A binder at this site had to cover a nonpolar patch spanning a helix and a strand while accommodating the arginines beside it and the polar backbone of the strand's edge. The target was a Roadblock/LC7 domain-containing protein from Myxococcota, and the binder was an 89-residue minibinder. All structures and binding effects described here were computed rather than measured, and however plausible, they remain predictions.

Target sequence: MRTHERRRLRATTATQALRFQLAACCKDGAIDAMVVADEDGMPLASSGDTYACDEVAARMVLVGTRIKEFAGTLLGQGVQWNVQMAKVEIEGTELLVCAVGGTAEQRTRQIARGASGALRILAA

Starting binder sequence: PSEEEIRRMQRRALRLFNSVVEEVRRTVREMGDEVLDIWAFKLDSGKLLIVLKAKLKDSSEPFKVVDALVELDDDVEEIVEELIEKLRQ

Co-folded model of the target and the binder:
């Protein structure tokens, strides 16, 4: 993936539109937090608890090179989060879409919705 | 699996994880290195992916990340040994 393409994905009103999309996903799915991050773990957009979004993105990127999808529980020092992640490719850029909390069914649905939104918003 | 079985496996995963964390922190500190973070993912398979991020005193790199994929009944000492060996590679 080219570095300037990552910069373009983060540097527009597209990022703000994606935040609104994630907020709708969180609201409609009763999801505690959602984040879309690049392959370096840098959040492009998030909604909900900022601490959870940052921590999940940073840790998921270190696993994402091995798996395309994850559903399970993140265990840490004082942390136990039900999380789900799926990788999505948008015009040669690989992104991670993560959801925290809610039910497994809703995380699946809202991740799919969030990925579709990211494709729509970030693609030319 | 039933809701009770899921909660039981979750508690077993947490117990194993906490035991590994305690021993990794002790071992890494004795070596003079620094644990920056330890976390784990309880996978759908029932396995646990434990991830260790550490700063090695003898390395110019800011940190190194290693991991071990383990079963919930695996021996804590063997898990820790695997993580430490990988960290030193």
């Amino acid at each position: 993936m080219r570095t300037h393409e990552r910069r373009r994905l983060r540097a527009t009103t597209a990022t703000q539109a994606l935040r609104f999309q994630l907020a709708a996903c969180c609201k409609d799915g009763a999801i505690d937090a959602m984040v879309v991050a690049d392959e370096d773990g840098m959040p492009l957009a998030s909604s909900g608890d900022t601490y959870a979004c940052d921590e999940v993105a940073a840790r998921m990127v270190l696993v994402g090179t091995r798996i395309k999808e994850f559903a399970g529980t993140l265990l840490g020092q004082g942390v136990q989060w039900n999380v789900q992640m799926a990788k999505v490719e948008i015009e040669g850029t690989e992104l991670l879409v993560c959801a925290v909390g809610g039910t497994a069914e809703q995380r699946t649905r809202q991740i799919a919705r969030g990925a579709s939104g990211a494709l729509r918003i970030l693609a030319a | 699996p039933s809701e009770e079985e899921i909660r039981r496996m979750q508690r077993r995963a947490l117990r194993l994880f906490n035991s590994v964390v305690e021993e990794v922190r002790r071992t890494v500190r004795e070596m003079g290195d620094e644990v920056l973070d330890i976390w784990a993912f309880k996978l759908d398979s029932g396995k646990l992916l434990i991830v260790l991020k550490a700063k090695l005193k003898d390395s110019s790199e800011p940190f190194k990340v290693v991991d071990a994929l383990v079963e919930l009944d695996d021996d804590v000492e063997e898990i820790v040994e695997e993580l430490i060996e990988k960290l030193r590679q």

In the starting model, the binder's first strand paired with the target strand carrying Thr73 and Leu75, and side chains from the binder's sheet faced the target helix carrying Arg59 and Arg66. Each variant was made from the incumbent, the best design at that point, and compared with it.

The first variant, p.Ala40Trp, altered a first-strand alanine whose backbone was hydrogen-bonded to that of target Leu75. The predicted effect was negative, and the starting design was kept. The complex could not be modelled with confidence, so crowding of the paired strands by the indole was only a possible explanation.

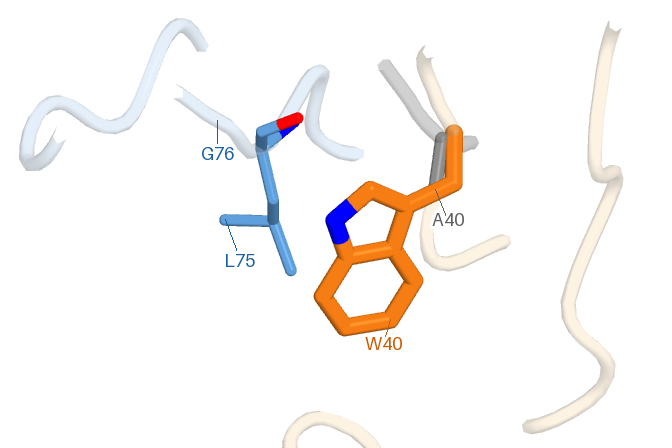
The p.Ala40Trp site, with the old side chain in gray, the new one in orange, and target Leu75 and Gly76 in blue. Dashes in these pictures mark polar contacts in a single prediction; only those that persist from model to model count as bonds in the text.

In p.Gln10Leu + p.Lys42Leu, both mutated residues faced target Thr73: Gln10, in the first helix, touched it and hydrogen-bonded to it, while Lys42, in the first strand, paired with its backbone. This variant was superior by the score and became the incumbent. Leu10 lay against target Gln80 instead, and Leu42 preserved the backbone bond. The comparison could not assign the gain to either mutation.

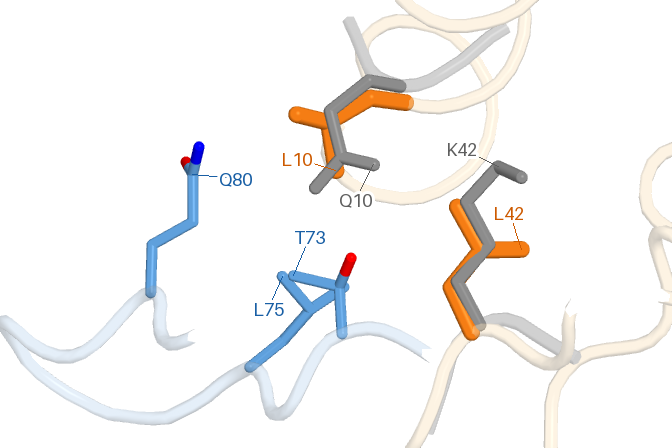
The p.Gln10Leu + p.Lys42Leu sites with target Thr73, Leu75 and Gln80.

The pair p.Leu10Tyr + p.Leu42Ile replaced those leucines, which contacted target Gln80 and the Thr73 backbone, respectively. Predicted affinity was lower, so both leucines stayed. Tyr10 touched and hydrogen-bonded to Thr73, and Ile42 kept the backbone bond while adding contact with target Thr73 and Leu75. These added contacts did not explain the decline.

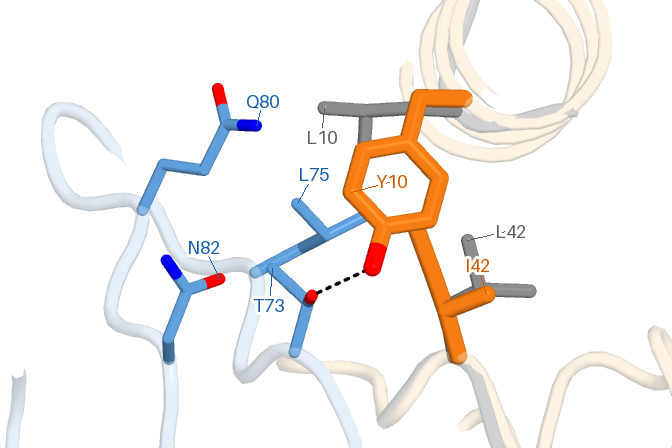
The p.Leu10Tyr + p.Leu42Ile sites with target Thr73, Leu75, Gln80 and Asn82.

The mutation p.Trp39Gln exchanged a first-strand indole, which rested against target Arg59, Leu62 and Leu74, for a smaller amide. The modelled interaction became much weaker. No reliable placement of the binder emerged, but glutamine probably lacked the broad nonpolar surface needed to bridge the target's helix and strand.

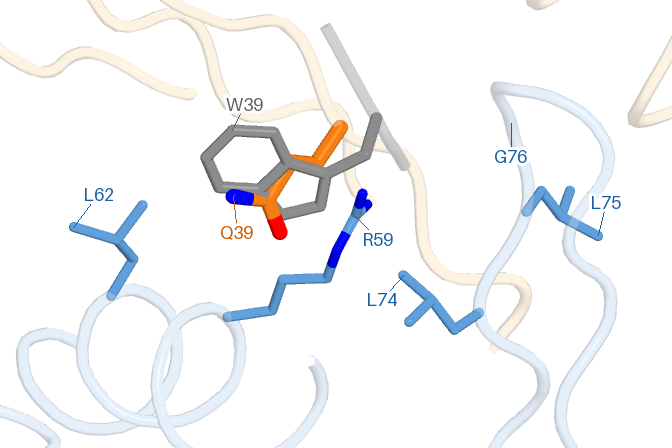
The p.Trp39Gln site with target Arg59, Leu62, Leu74, Leu75 and Gly76.

In p.Phe41Tyr + p.Val65Phe, the original first-strand phenylalanine sat among target Arg59, Met60, Val63, Phe70 and Leu74, and the third-strand valine touched target Leu62. The variant scored as inferior to the incumbent. Tyr41 hydrogen-bonded to the Arg59 backbone but no longer reached Met60, Phe65 still met Leu62, and binder Leu10 lost target Gln80. The hydroxyl may have shifted the ring in its largely nonpolar pocket, although the added bulk at position 65 could also have been responsible.

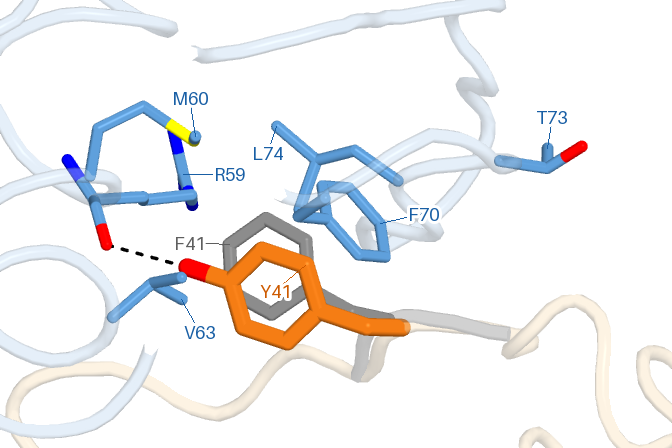
The p.Phe41Tyr site with target Arg59, Met60, Val63, Phe70, Thr73 and Leu74.

With p.Trp39Glu, an acidic side chain replaced the ring that covered target Arg59, Leu62 and Leu74. The predicted effect was strongly negative. Glu39 formed a salt bridge with Arg59 and still touched Leu62, but not Leu74. Elsewhere, binder Lys53 and Val65 gained contacts with the target helix, while Leu10 and Phe17 lost theirs with the target strands. The ion pair apparently could not compensate for the missing ring and the accompanying rearrangement.

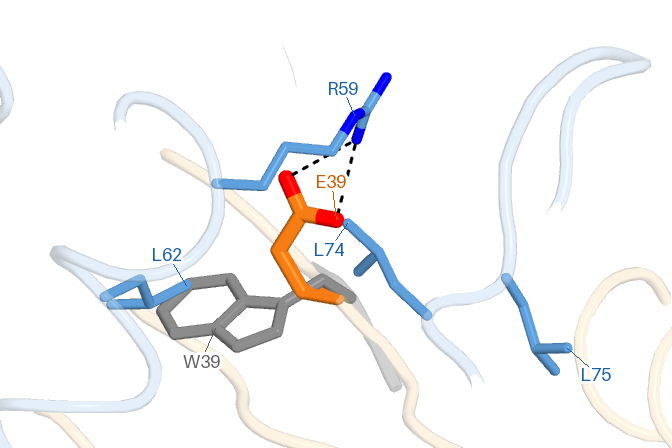
The p.Trp39Glu site with target Arg59, Leu62, Leu74 and Leu75, the old binder superimposed on the new pose.

The variant p.Ala13Ile enlarged a first-helix residue that only grazed target Leu75. Predicted affinity was essentially unchanged, and alanine was retained. Isoleucine made equally marginal contact, suggesting that its extra carbons buried little additional target surface.

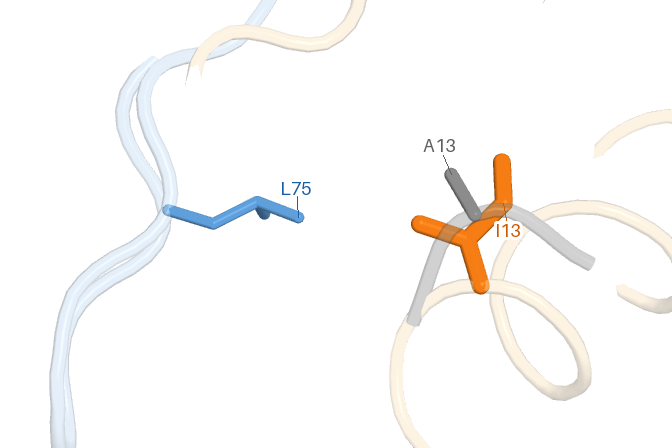
The p.Ala13Ile site with target Leu75.

The mutation p.Ala40Phe put a benzyl side chain on the residue whose backbone paired with target Leu75. By the score, the result was far inferior. Phe40 merely brushed target Thr73, Leu74 and Leu75, and the backbone hydrogen bond was gone. Binder Phe17 also lost target Leu75 and Gly76, although Phe41 gained target Val83. This pattern was consistent with a bulky ring prying the paired strands apart.

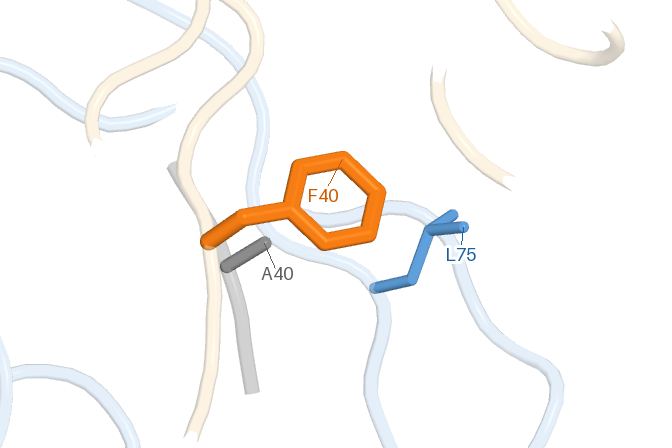
The p.Ala40Phe site with target Leu75.

In p.Ala40Tyr, the same backbone partner of target Leu75 received a phenolic ring. Predicted affinity was much lower, and the binding geometry was uncertain. Taken with the tryptophan and phenylalanine variants, this suggested that position 40 had too little room for an aromatic side chain.

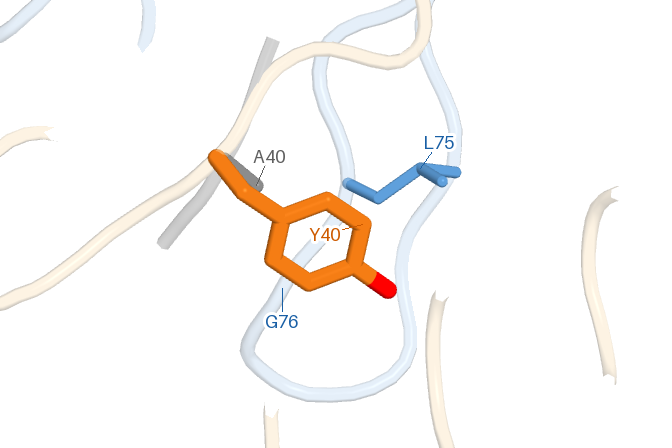
The p.Ala40Tyr site with target Leu75 and Gly76.

The combination p.Leu10Glu + p.Trp39Ser replaced the leucine next to target Gln80 and the tryptophan spanning target Arg59, Leu62 and Leu74. It made the modelled interaction markedly weaker. Glu10 hydrogen-bonded to target Thr73 and Ser39 to Arg59, while target Leu75 gained contact with binder Ala40 and lost it with Leu14. Removal of the indole was the likelier cause, given the other position 39 variants, but the two effects were not separated.

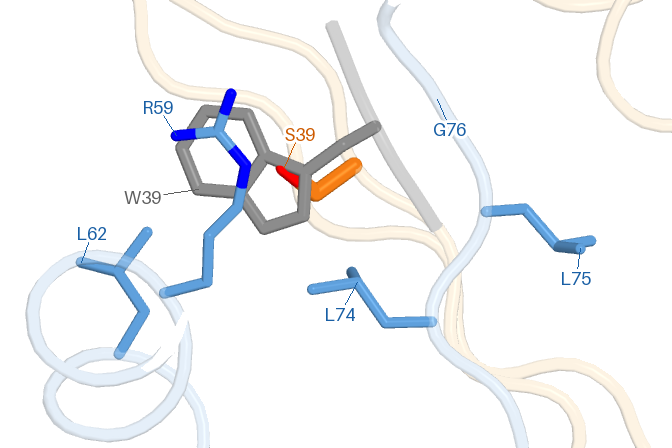
The p.Trp39Ser site with target Arg59, Leu62, Leu74, Leu75 and Gly76.

The variant p.Trp39Asp substituted a short carboxylate for the indole lying across target Arg59, Leu62 and Leu74. A large negative effect was predicted. Asp39 touched Arg59 and formed a salt bridge with it but reached neither leucine, and binder Phe17 lost target Gly76. As with glutamate, complementary charge seemed to be a poor substitute for nonpolar coverage.

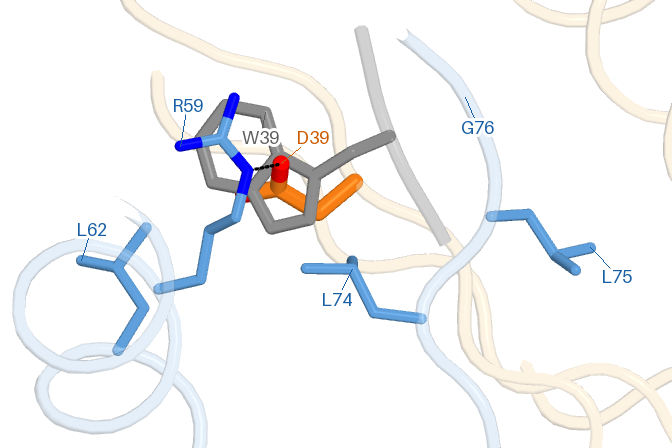
The p.Trp39Asp site with target Arg59, Leu62, Leu74, Leu75 and Gly76.

At the end of the binder's first strand, p.Leu43Gly removed a side chain that leaned on target Phe70. Predicted affinity was higher, and Gly43 joined Leu10 and Leu42 in the incumbent. The glycine made only glancing contact with target Phe70, Ala71 and Gly72, so its own contacts did not account for the gain. Its small size and backbone freedom may have let the adjoining binder loop settle closer to the target.

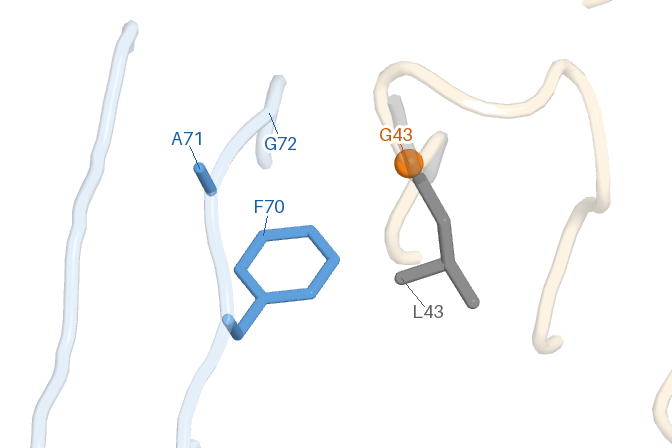
The p.Leu43Gly site with target Phe70, Ala71 and Gly72.

The mutation p.Asp37Ser changed a first-strand carboxylate that formed a salt bridge with target Arg59 and a hydrogen bond with target Gln77. Against the new incumbent, the modelled interaction was far weaker. Ser37 had no persistent partner on the target, presumably because a short, neutral hydroxyl could neither pair with the arginine's charge nor reach the glutamine.

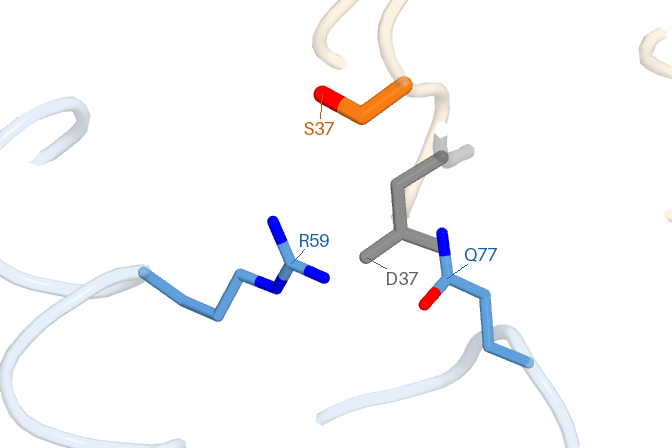
The p.Asp37Ser site with target Arg59 and Gln77.

With p.Leu10Gln, the first-helix leucine touching target Gln80 reverted to the starting residue. The predicted effect was strongly positive, and this variant became the incumbent. Gln10 lay against target Thr73 and hydrogen-bonded to both Thr73 and Asn82. Binder Trp39 gained target Val63, Phe41 traded target Arg59 and Phe70 for Ile67 and Ala71, and Leu14 eased away from target Leu75. An amide, able to donate and accept hydrogen bonds, probably suited these polar partners better than leucine did. The result also hinted that Leu42 had driven the earlier paired gain, although that mutation was never tested alone.

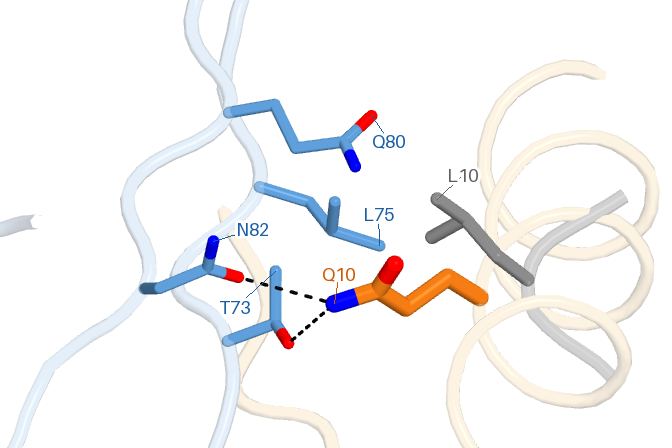
The p.Leu10Gln site with target Thr73, Leu75, Gln80 and Asn82.

In the third strand, p.Asp67Glu lengthened a side chain that lay against target Arg66 and formed a salt bridge with it. Predicted affinity came out lower. Glu67 preserved both interactions, but binder Leu49 lost its contact with Arg66. The extra methylene may have held the arginine in a position less suited to that neighboring contact.

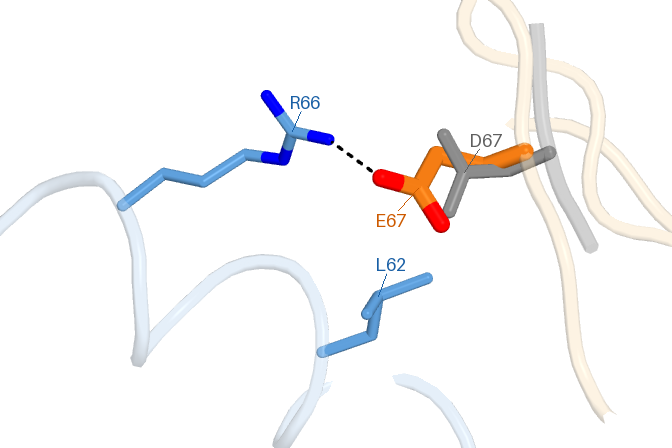
The p.Asp67Glu site with target Leu62 and Arg66.

The variant p.Leu14Ile moved the branch point of a first-helix side chain that lay just within reach of target Leu75 and Gln80. The predicted effect was about neutral, and the incumbent stood. Ile14 made firmer contact with Leu75, a gain that was perhaps too small to matter or was offset by isoleucine's lower helix propensity.

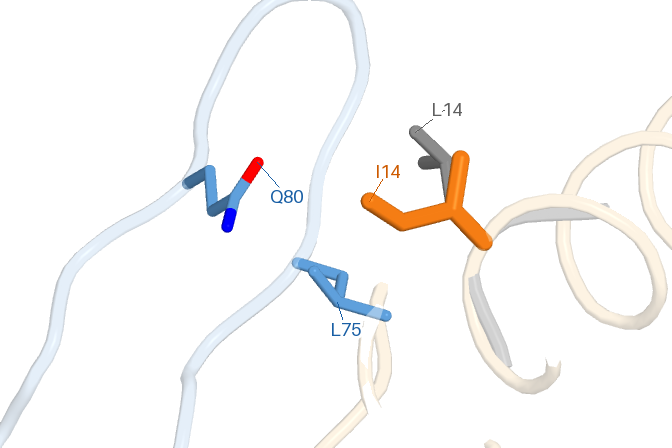
The p.Leu14Ile site with target Leu75 and Gln80.

The mutation p.Gln10Glu converted the amide bonded to target Thr73 and Asn82 into a carboxylate of similar shape. The modelled interaction grew weaker. Glu10 kept a hydrogen bond to Thr73 but lost both its packing there and the bond to Asn82. Because size was nearly unchanged, the added charge or the missing hydrogen-bond donor was the likely reason.

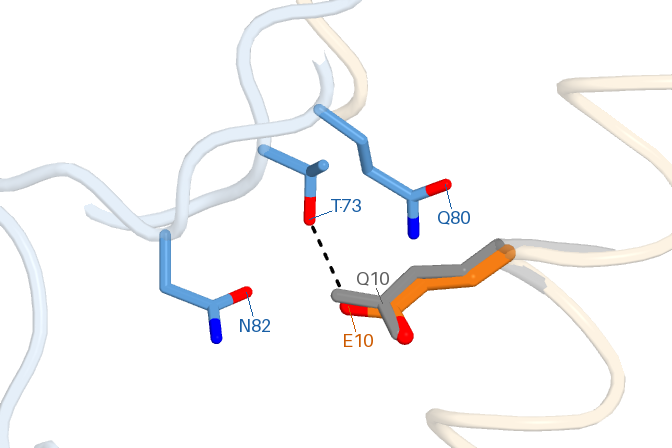
The p.Gln10Glu site with target Thr73, Gln80 and Asn82.

In p.Leu69Met, an unbranched thioether replaced the third-strand leucine that met Ile67 in a target loop. This variant was inferior by the score. Met69 made no lasting contact with the target, possibly because its more flexible chain was less readily held against the isoleucine.

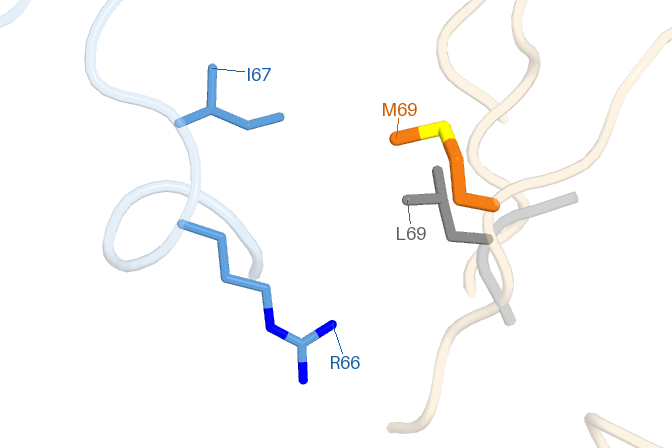
The p.Leu69Met site with target Arg66 and Ile67.

The pair p.Leu14Val + p.Leu49Ser shortened the first-helix leucine that skimmed target Leu75 and Gln80, and the second-strand leucine that rested on target Val63 and Arg66. Predicted affinity was far lower. Val14 touched Leu75, whereas Ser49 had no stable target contact. Binder Gln10, Trp39 and Phe41 lost packing against target Thr73, Val63 and Ile67, respectively, although Phe41 regained target Arg59 and Phe70, and binder Arg25 hydrogen-bonded to target Gln77. Loss of nonpolar support at position 49 was a plausible cause, but a contribution from Val14 could not be excluded.

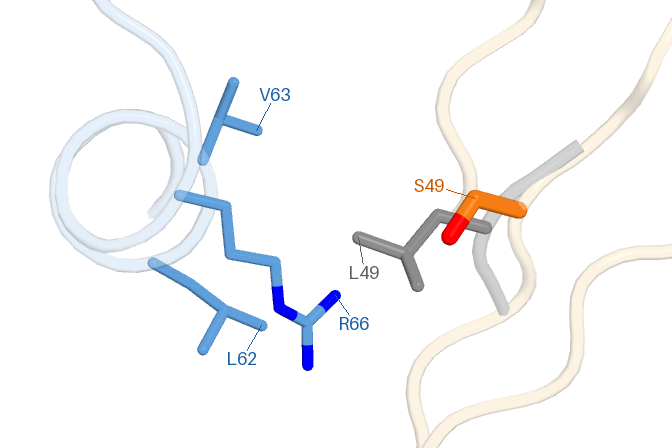
The p.Leu49Ser site with target Leu62, Val63 and Arg66.

The best design overall was the incumbent established by p.Leu10Gln, which differed from the start only by p.Lys42Leu + p.Leu43Gly. It was far superior to the start by the score, and its interface was modelled with confidence. In the loop following Gly43, binder Asp44 paired with the backbone of target Ala71, and both Asp44 and Ser45 hydrogen-bonded to target Glu69.

Final binder sequence: PSEEEIRRMQRRALRLFNSVVEEVRRTVREMGDEVLDIWAFLGDSGKLLIVLKAKLKDSSEPFKVVDALVELDDDVEEIVEELIEKLRQ

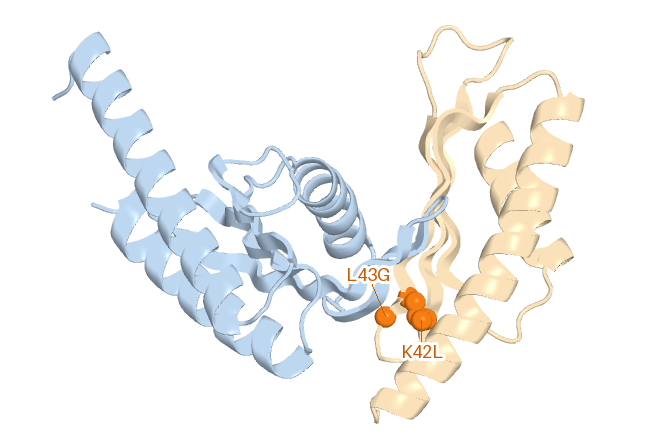
The whole final complex, with the target in pale blue, the binder in pale orange, and side chains that differ from the start as orange spheres.

Overall, the predictions favored a binder strand that paired with target Leu75 and Thr73 through positions 40 and 42, with a small alanine at 40, leucine at 42 and glycine at 43. They favored large, mostly nonpolar rings, Trp39 and Phe41, between the target's helix and strand, supported by Leu49 against target Val63 and Leu69 against target Ile67. Around this core, the preferred polar groups were an amide at position 10 for target Thr73 and Asn82, and aspartates at 37 and 67 for target Arg59 and Arg66. Isoleucine at 13 or 14 made little difference. The predictions disfavored aromatic bulk at 40, polar or acidic replacements at 39 even when they formed a salt bridge, serine at 37, glutamate at 10 or 67, and methionine at 69. Tyrosine at 41 and serine at 49 also appeared unfavorable, although each was tested only alongside another mutation.